# An antibody Fv against a halobacterial DUF2795 protein

The starting design is an antibody Fv, a pair of heavy and light variable domains, modelled against a DUF2795 domain-containing protein from Halobacteria.

Target sequence: MSDEDEEEPAVTLGDRTPVEGAPLARVTSRLTWPKEKSEVDRLEGDSTIRTPDGPRELSAVLEEVDETYFQRRQEFETHVREVIGTGPIPTADE

Starting design: VH: QITLKESGPTLVKPTQTLTLTCTVSGFSLTSYNVHWIRQPPGKALEWLGVISLYGDTDYNAAFMSRLTITKDNSKNQVVLTMNNMDPVDTATYYCARESEFSPAFDYWGQGTLVTVSS VL: DIQMTQSPSSLSASVGDRVTITCKASQDLYEGLAWYQQKPGKAPKLLIYDGSFRLTGVPDRFSGSGYGTDFTFTISSLQPEDIATYFCQQQYSSPFTFGQGTKLEIK

Computed backbone of the complex, before any changes:
């Protein structure tokens, strides 16, 4: 991987391949709570999130989330992580 | 070049209201969340609150009863107001921008020391 | 509130040494932890975000690892300019609490 002269990489990690997408928290920090799933999808459905299995579009993830109303940000994130899994985002060191 | 700069009084008497202004340059307040953090001398950083790109706020519950954060997008200013200052509120006050990659704070102001004493 | 326990509180090491600092959270943060460097009289500077990702421009001797509750920050080969206090911060739930810091000195 080249040095810091790349202008807007998704993520740049020294000698490792850039990781596409943003952490779930970066996406959800733009939203207010409580919120309906349909409104989350409308506002952020096109956002790409980083998951342990690679980048995914939030809209596609939301199709797998059964809950339709979220009182708090952490509640929403918990339901999404039940779909995408937990654990470190893969890097060259892992 | 992205900058944030805190300005306001450096000496405040107990019970008075502190007003600090964070003036930003190189980015739009309509695109980024801005946070306020303080550091008492020799102590850990304490998060005070945030104002989002949409103007919504969230406050540390420990300060919520006396803390207000507002902004003026056209003036590039974020304002911290803290009522009923006490000597224990003596600290360096920082404003910081939330990164576009993560909820982490990628740019900080230089900070302003506010001393609360009679 | 999520408590952040950082250790050690202070550390003295020689140029070229490997330095390791740990942060433990009172609850699961997933990847939501950042590491900052603060030199005397200066504002904190972000080094590592989301547990392990270096901010553009941060030298590769700085690294982070961990997920969940246990996080580690490493300087692979200490340089004279690395004298500073280092802080972790959780970014999962407000209030976004910081570790108490590790003061790093060079002997």
């Amino acid at each position: 991987m080249s040095d810091e002269d790349e202008e807007e990489p998704a993520v740049t990690l020294g000698d490792r391949t850039p990781v596409e997408g943003a952490p779930l928290a970066r996406v959800t920090s733009r939203l207010t709570w409580p919120k309906e799933k349909s409104e989350v999808d409308r506002l952020e459905g096109d956002s790409t999130i980083r998951t342990p299995d690679g980048p995914r579009e939030l809209s596609a993830v939301l199709e797998e989330v059964d809950e339709t109303y979220f009182q708090r940000r952490q509640e929403f994130e918990t339901h999404v992580r039940e779909v995408i899994g937990t654990g470190p985002i893969p890097t060259a060191d892992e | 070049q992205i900058t944030l700069k805190e300005s306001g009084p450096t000496l405040v008497k107990p019970t008075q209201t502190l007003t600090l202004t964070c003036t930003v340059s190189g980015f739009s307040l309509t695109s980024y969340n801005v946070h306020w953090i303080r550091q008492p001398p020799g102590k850990a950083l304490e998060w005070l609150g945030v104002i989002s790109l949409y103007g919504d706020t969230d406050y540390n519950a420990a300060f919520m009863s006396r803390l207000t954060i507002t902004k003026d997008n056209s003036k590039n200013q974020v304002v911290l107001t803290m009522n009923n200052m006490d000597p224990v509120d003596t600290a360096t006050y920082y404003c910081a921008r939330e990164s576009e990659f993560s909820p982490a704070f990628d740019y900080w102001g230089q900070g302003t020391l506010v001393t609360v004493s009679s | 509130d999520i408590q952040m326990t950082q250790s050690p509180s202070s550390l003295s090491a020689s140029v070229g040494d490997r330095v390791t600092i740990t942060c433990k959270a009172s609850q699961d943060l997933y990847e939501g932890l950042a590491w900052y460097q603060q030199k005397p009289g200066k504002a904190p500077k972000l080094l590592i975000y989301d547990g392990s990702f270096r901010l553009t421009g941060v030298p590769d001797r700085f690294s982070g690892s961990g997920y969940g509750t246990d996080f580690t920050f490493t300087i692979s080969s200490l340089q004279p300019e690395d004298i500073a206090t280092y802080f972790c911060q959780q970014q999962y739930s407000s209030p976004f609490t910081f570790g108490q810091g590790t003061k790093l000195e060079i002997k």

All structures here are computed, and each outcome reflects a predicted score for the interface, with no affinity measured. Numbering runs sequentially along each chain and follows no antibody scheme. Binder residues are marked heavy or light.

The third heavy-chain loop, CDR-H3, lies against a target helix. Heavy P103 rests on target A25 and R26, heavy E98 hydrogen-bonds to target S29, and heavy E100 makes a backbone hydrogen bond to target R26. In CDR-H2, heavy D56 touches target T32.

Light D50 forms a salt bridge with target R50 and leans on target P23. Light Y30 covers target R81 and T86, while light Y67 reaches from the framework to target G87 and P88. In CDR-L3, light Y92 and S93 both meet target Q74.

## The light chain around target R81

Light Y92E is predicted to boost binding greatly. The tyrosine in CDR-L3 lies against target Q74, whereas the glutamate forms a salt bridge with target R81 and a backbone hydrogen bond to target R73. It also comes near the like-charged target E77, a cost that the pairing with arginine probably outweighs. The Fv shifts, bringing heavy Y54 onto target R30 and light T56 onto target P9. This variant becomes the best design so far.

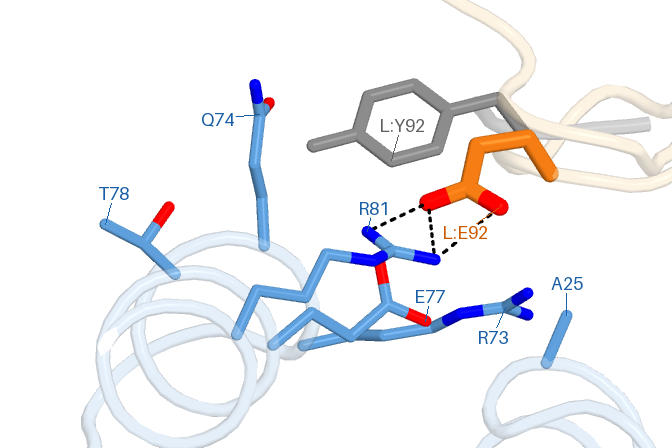
Light Y92E near target R73, Q74, E77 and R81, with the old side chain in gray, the new one in orange and target residues in blue. The close-ups each come from a single predicted structure, whose polar contacts are dashed; only those that persist from model to model count as bonds in the text.

With light Y30W + light R54L, predicted binding is much weaker. The tryptophan in CDR-L1 finds no lasting contact to replace those of the tyrosine with target R81 and T86. In CDR-L2, the arginine only grazes target L13 and G14, and the leucine only L13. The pose moves, parting heavy Y54 from target R30 and light E31 and D50 from target P23. Losing the tyrosine is a plausible cause, but the mutations are not tested separately, and neither is kept.

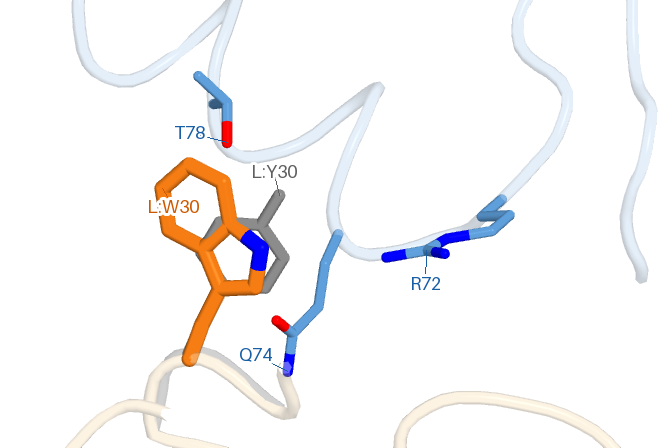
Light Y30W, with the earlier binder laid onto the new pose, near target R72, Q74 and T78.

Light E92W is predicted to bind far worse than the best design so far. The variant cannot be placed reliably on the target, so its contacts are unknown. Tryptophan has no charge with which to replace the salt bridge to target R81, and its bulk may be hard to accommodate. The glutamate stays.

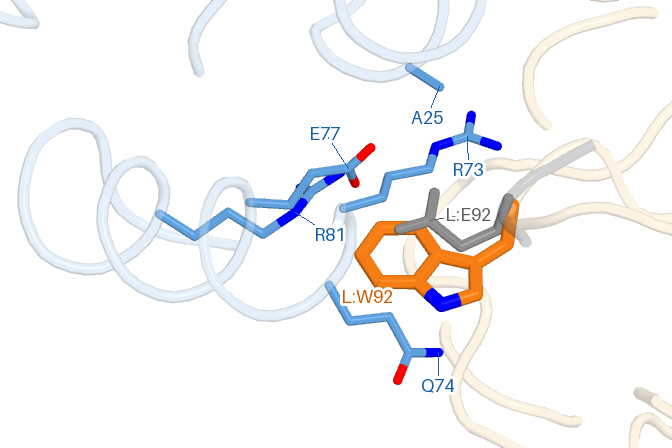
Light E92W with target R73, Q74, E77 and R81.

## CDR-H3 and target R26

Heavy S99P leaves predicted binding about the same. The backbone hydrogen bond to target R26 survives, suggesting that the serine side chain contributes little. Elsewhere, heavy F101 gains a backbone hydrogen bond to target R50, light F53 moves from target V19 to P18, and light E31 leaves target P23. These exchanges bring no net advantage, and serine is retained.

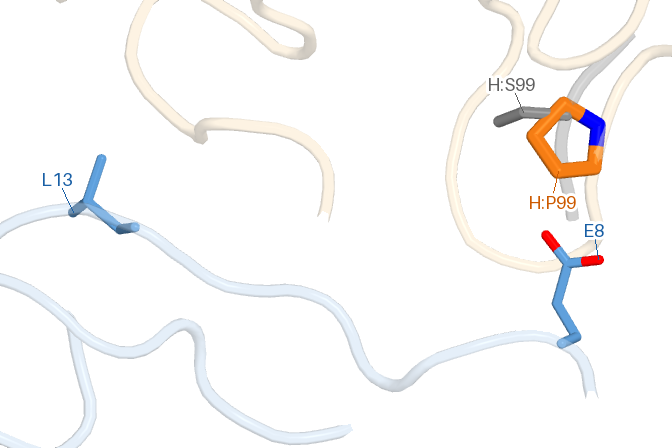
Heavy S99P with target E8 and L13.

At the next position, heavy E100R is predicted to diminish binding sharply. The backbone hydrogen bond to target R26 again persists, but the new arginine presses against that residue, putting positive charge beside positive charge. The Fv shifts, and light E31 and T56 lose their contacts with target P23 and P9, respectively. Repulsion probably costs more than the added packing returns, and the mutation is dropped.

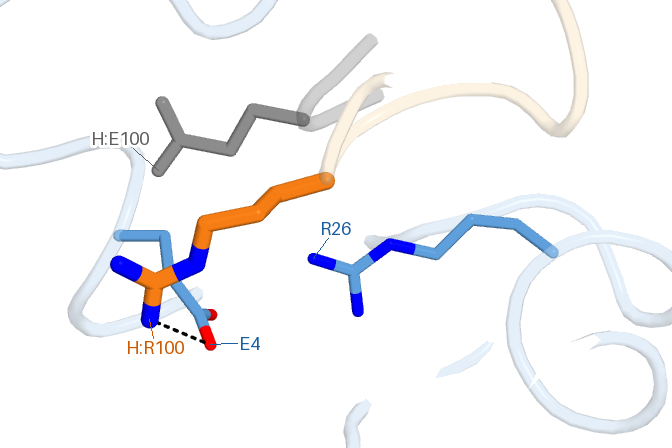
Heavy E100R with target E4 and R26.

## CDR-L3 and the surrounding loops

Light S52T + light S93D is superior by the score. In CDR-L3, the serine only brushes target R73, while the aspartate settles against target Q74 and hydrogen-bonds to it. Neither serine nor threonine at light position 52, in CDR-L2, holds a steady contact. The pose adjusts, and light T56 leaves target P9. The aspartate is the likelier contributor, since a carboxylate suits a site beside glutamine and arginine, though the pair does not isolate its effect. Both mutations join the best design so far.

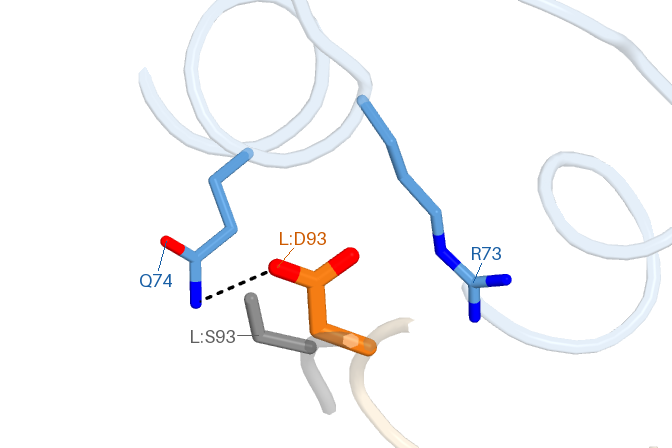
Light S93D with target R73 and Q74.

For light E92K, predicted binding is weaker. Lysine keeps the backbone hydrogen bond to target R73 and removes the like-charge encounter with target E77, but it gives up the salt bridge to target R81. This suggests that complementing the arginine matters more here than avoiding the target's glutamate. Light E92 is retained.

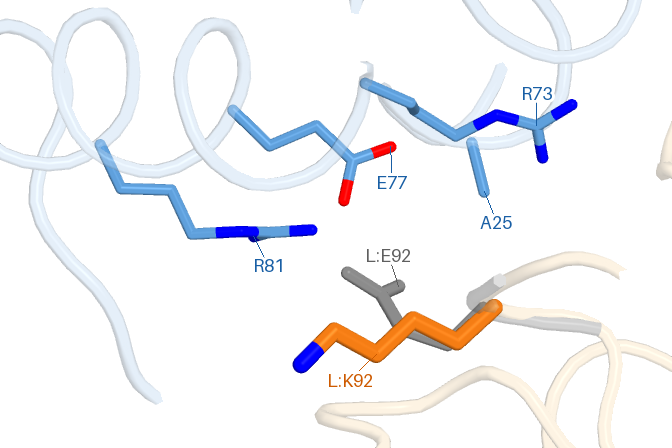
Light E92K with target R73, E77 and R81.

Heavy D56A + heavy F101D is predicted to bind worse. The alanine in CDR-H2 still touches target T32, and the aspartate in CDR-H3 skims target A22, P23, R26 and R50 just as the phenylalanine does. As the pose shifts, heavy E98 even gains a salt bridge with target R26. The contacts do not explain the decline, and the pair is set aside.

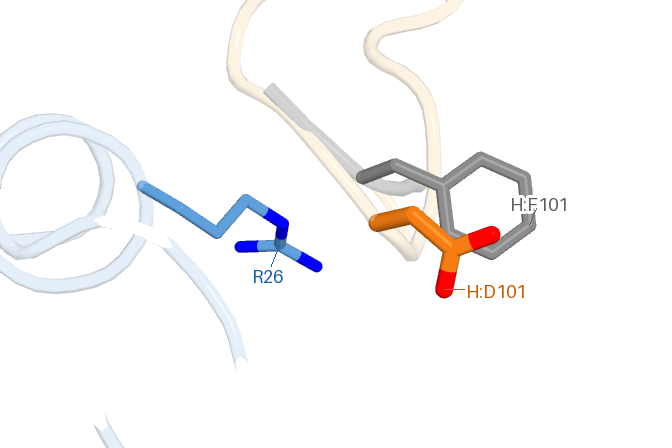
Heavy F101D with target R26.

Heavy S52Y + light D93Y is far inferior by the score. In CDR-H2, a serine that hardly reaches target R30 becomes a tyrosine lying against target R30 and T32. The light-chain tyrosine still touches target Q74 but lacks the aspartate's hydrogen bond and charge. The Fv moves, breaking the hydrogen bond from heavy Y54 to the backbone of target L43 and the backbone hydrogen bond between heavy S99 and target R26. Either ring could be displacing the Fv, and neither is carried forward.

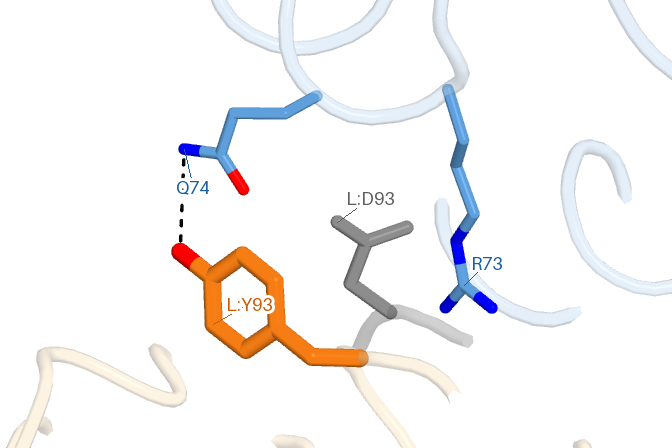
Light D93Y with target R73 and Q74.

Light F96Y is about level with the best design so far by the score. The phenylalanine in CDR-L3 rests against target R73, and the tyrosine hydrogen-bonds to it instead. A hydroxyl must shed water to make such a bond, which may be why the exchange comes out even. Phenylalanine stays.

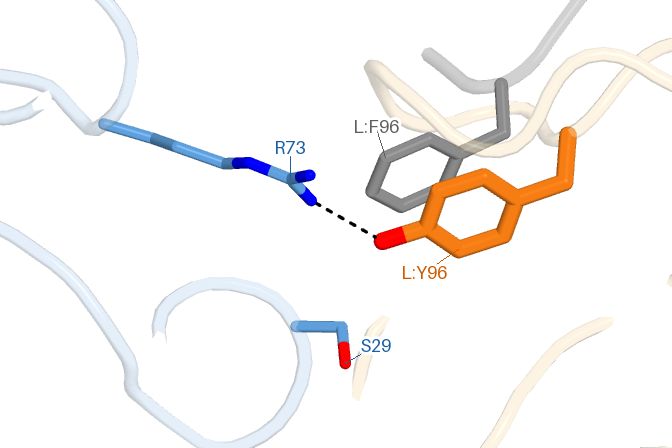
Light F96Y with target S29 and R73.

## CDR-H2 and CDR-L2

Heavy Y54L is predicted to diminish binding greatly. In the best design so far, this CDR-H2 tyrosine lies against target R30 and L43 and hydrogen-bonds to target E44 and the backbone of L43. With leucine, no dependable pose emerges. Leucine is hydrophobic but has neither the flat ring nor the hydroxyl, and this partly polar site probably needs one or both. The tyrosine is kept.

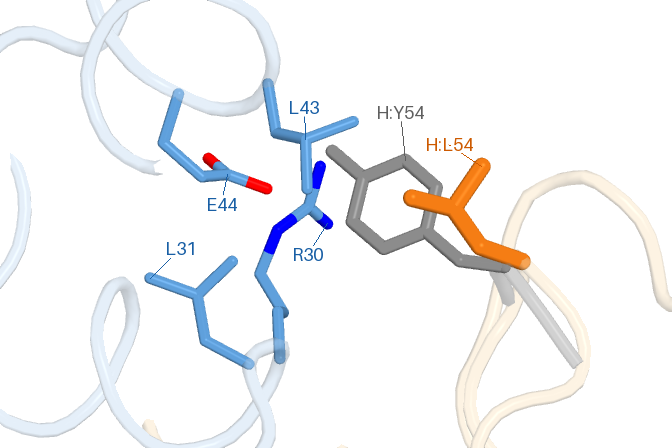
Heavy Y54L, laid onto the earlier design's pose, with target R30, L31, L43 and E44.

With heavy S52D + light F53W, predicted binding is far weaker. Beforehand, the serine grazes target R30 and the CDR-L2 phenylalanine sits on target L13; afterwards, the placement of the Fv is too uncertain to assign contacts. The new charge or the larger ring might fit poorly, but their effects cannot be separated. Both are discarded.

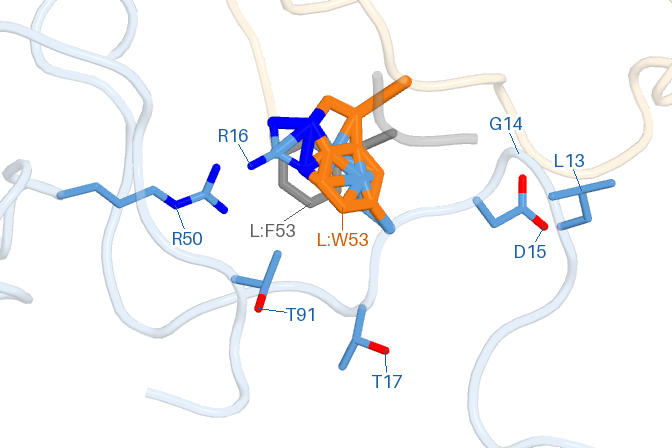
Light F53W with target L13, G14, R16 and R50.

Heavy Y54I is predicted to bind much worse. Like leucine, isoleucine yields no trustworthy pose, and its side chain cannot hydrogen-bond to target E44 or the backbone of L43. Together these variants suggest that hydrophobic bulk alone cannot stand in for the tyrosine, which remains.

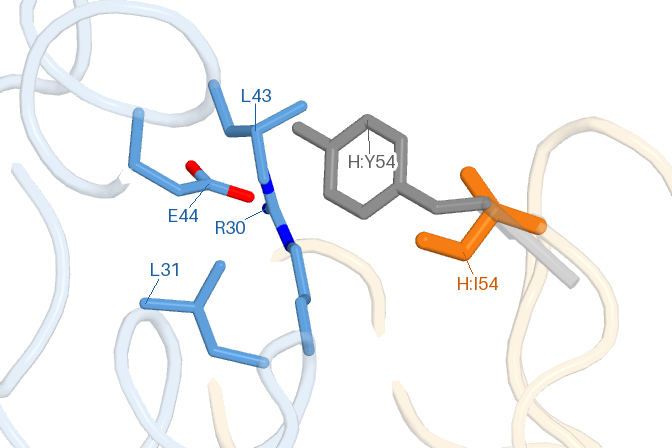
Heavy Y54I with target R30, L31, L43 and E44.

Light T52I is predicted to bind better. The threonine in CDR-L2 has no persistent contact, whereas the isoleucine just reaches target R16 and T91. A larger nonpolar side chain may cover a little more surface at the rim, although such faint contacts explain the gain only in part. This variant becomes the best design so far.

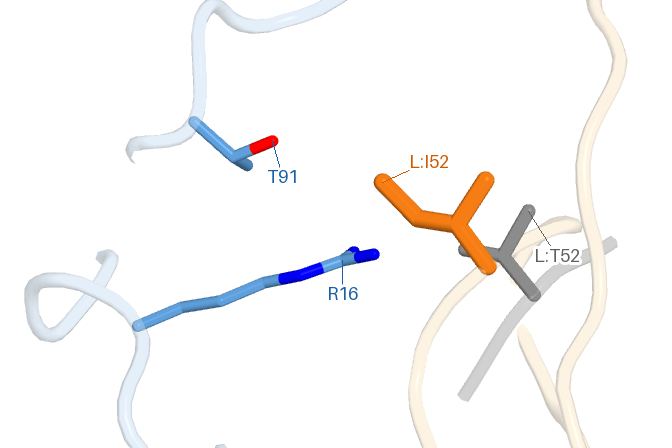
Light T52I with target R16 and T91.

## The loops around target S29

Heavy P103V is inferior by the score. The CDR-H3 proline fits against target A25 and R26, while valine keeps only the contact with R26. Heavy S102 picks up target P23, but light D93 and F96 lose their packing against target Q74 and R73, respectively. The proline ring probably both fits the helix and holds the loop in shape, and it is retained.

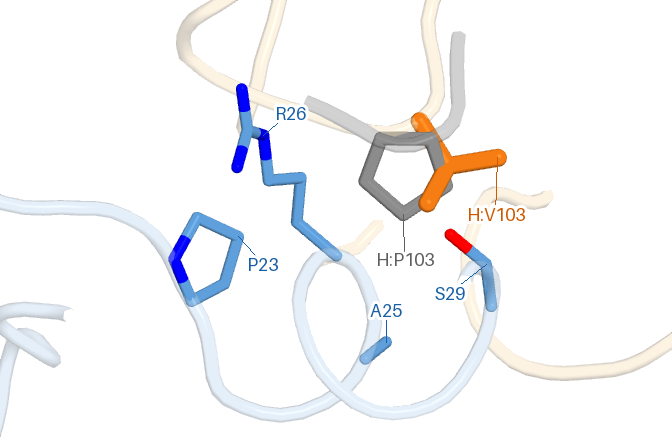
Heavy P103V with target P23, A25, R26 and S29.

Light F96Y, now made alongside light I52, again leaves predicted binding essentially unchanged. As before, packing against target R73 gives way to a hydrogen bond. Either aromatic residue appears to serve, and the design keeps phenylalanine.

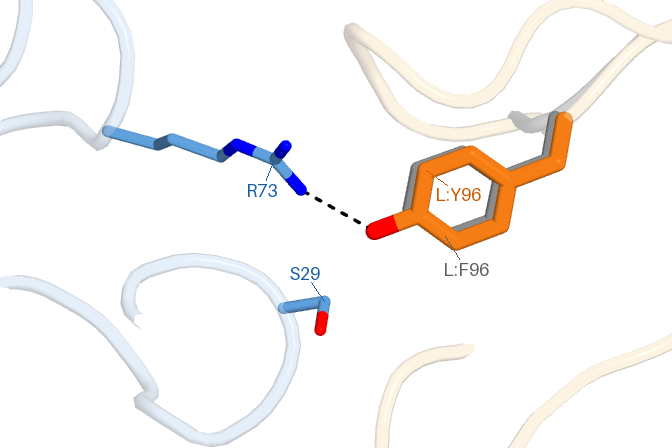
Light F96Y beside target S29 and R73.

Heavy S52L is predicted to bind about as well as the best design so far. Leucine lies against target R30 and L31, where serine only skims R30, and heavy D56 gains a hydrogen bond to target T32. There seems to be room for a larger side chain, but the added contacts bring no clear benefit, and serine stays.

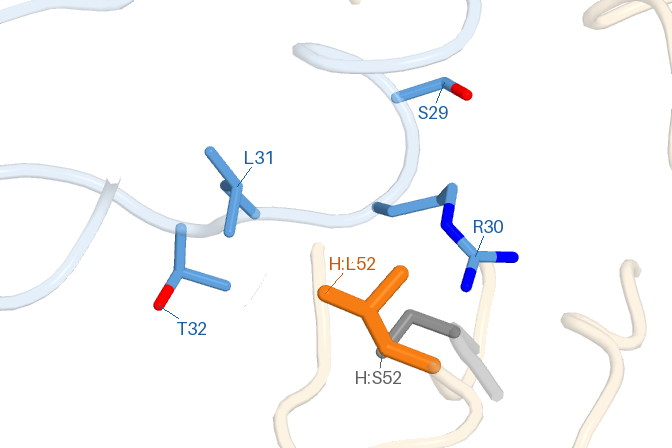
Heavy S52L with target S29, R30, L31 and T32.

## The interface as a whole

The best design overall carries light S52I + light Y92E + light S93D, with the heavy chain unchanged. Its predicted binding is far stronger than that of the starting design, and its interface is modelled with confidence. In this complex, light D93 also forms a salt bridge with target R73.

Final design: VH: QITLKESGPTLVKPTQTLTLTCTVSGFSLTSYNVHWIRQPPGKALEWLGVISLYGDTDYNAAFMSRLTITKDNSKNQVVLTMNNMDPVDTATYYCARESEFSPAFDYWGQGTLVTVSS VL: DIQMTQSPSSLSASVGDRVTITCKASQDLYEGLAWYQQKPGKAPKLLIYDGIFRLTGVPDRFSGSGYGTDFTFTISSLQPEDIATYFCQQQEDSPFTFGQGTKLEIK

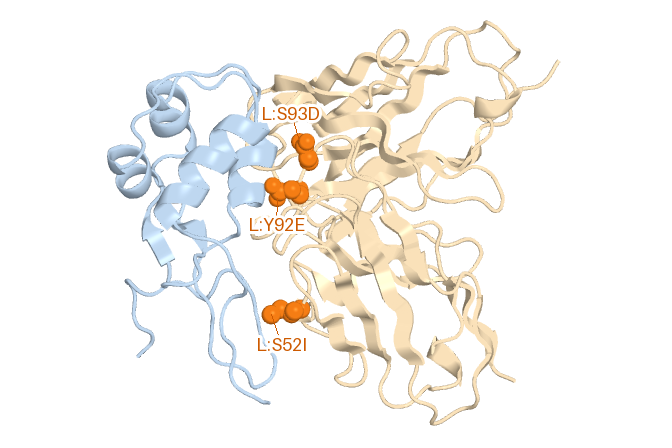
The whole final complex, with the target in pale blue, the binder in pale orange and side chains that differ from the start as orange spheres.

The predictions favor acidic side chains in CDR-L3, facing the helix that bears target R73 and R81. The clearest case is glutamate at light 92, where tyrosine, tryptophan and lysine all do worse. Aspartate at light 93 and tyrosine at light 30 also appear suitable, though the evidence comes from paired mutations. Isoleucine is preferred to threonine at light 52, while light 96 accepts phenylalanine or tyrosine. Light D50 and Y67 and heavy E98 contact the target in both the starting and final designs, but their importance is untested.

On the heavy chain, the predictions favor tyrosine at 54, for packing and hydrogen bonding among target R30, L43 and E44, and proline at 103 against target A25 and R26. Proline at heavy 99 and leucine at heavy 52 are tolerated without gain. The changes to avoid are aliphatic replacements for heavy Y54, arginine at heavy 100 beside target R26, and loss of the acid facing target R81. Every variant that introduces tryptophan also fares far worse, so the modelled interface appears to reward matched charge and well-placed hydrogen bonds more reliably than added bulk.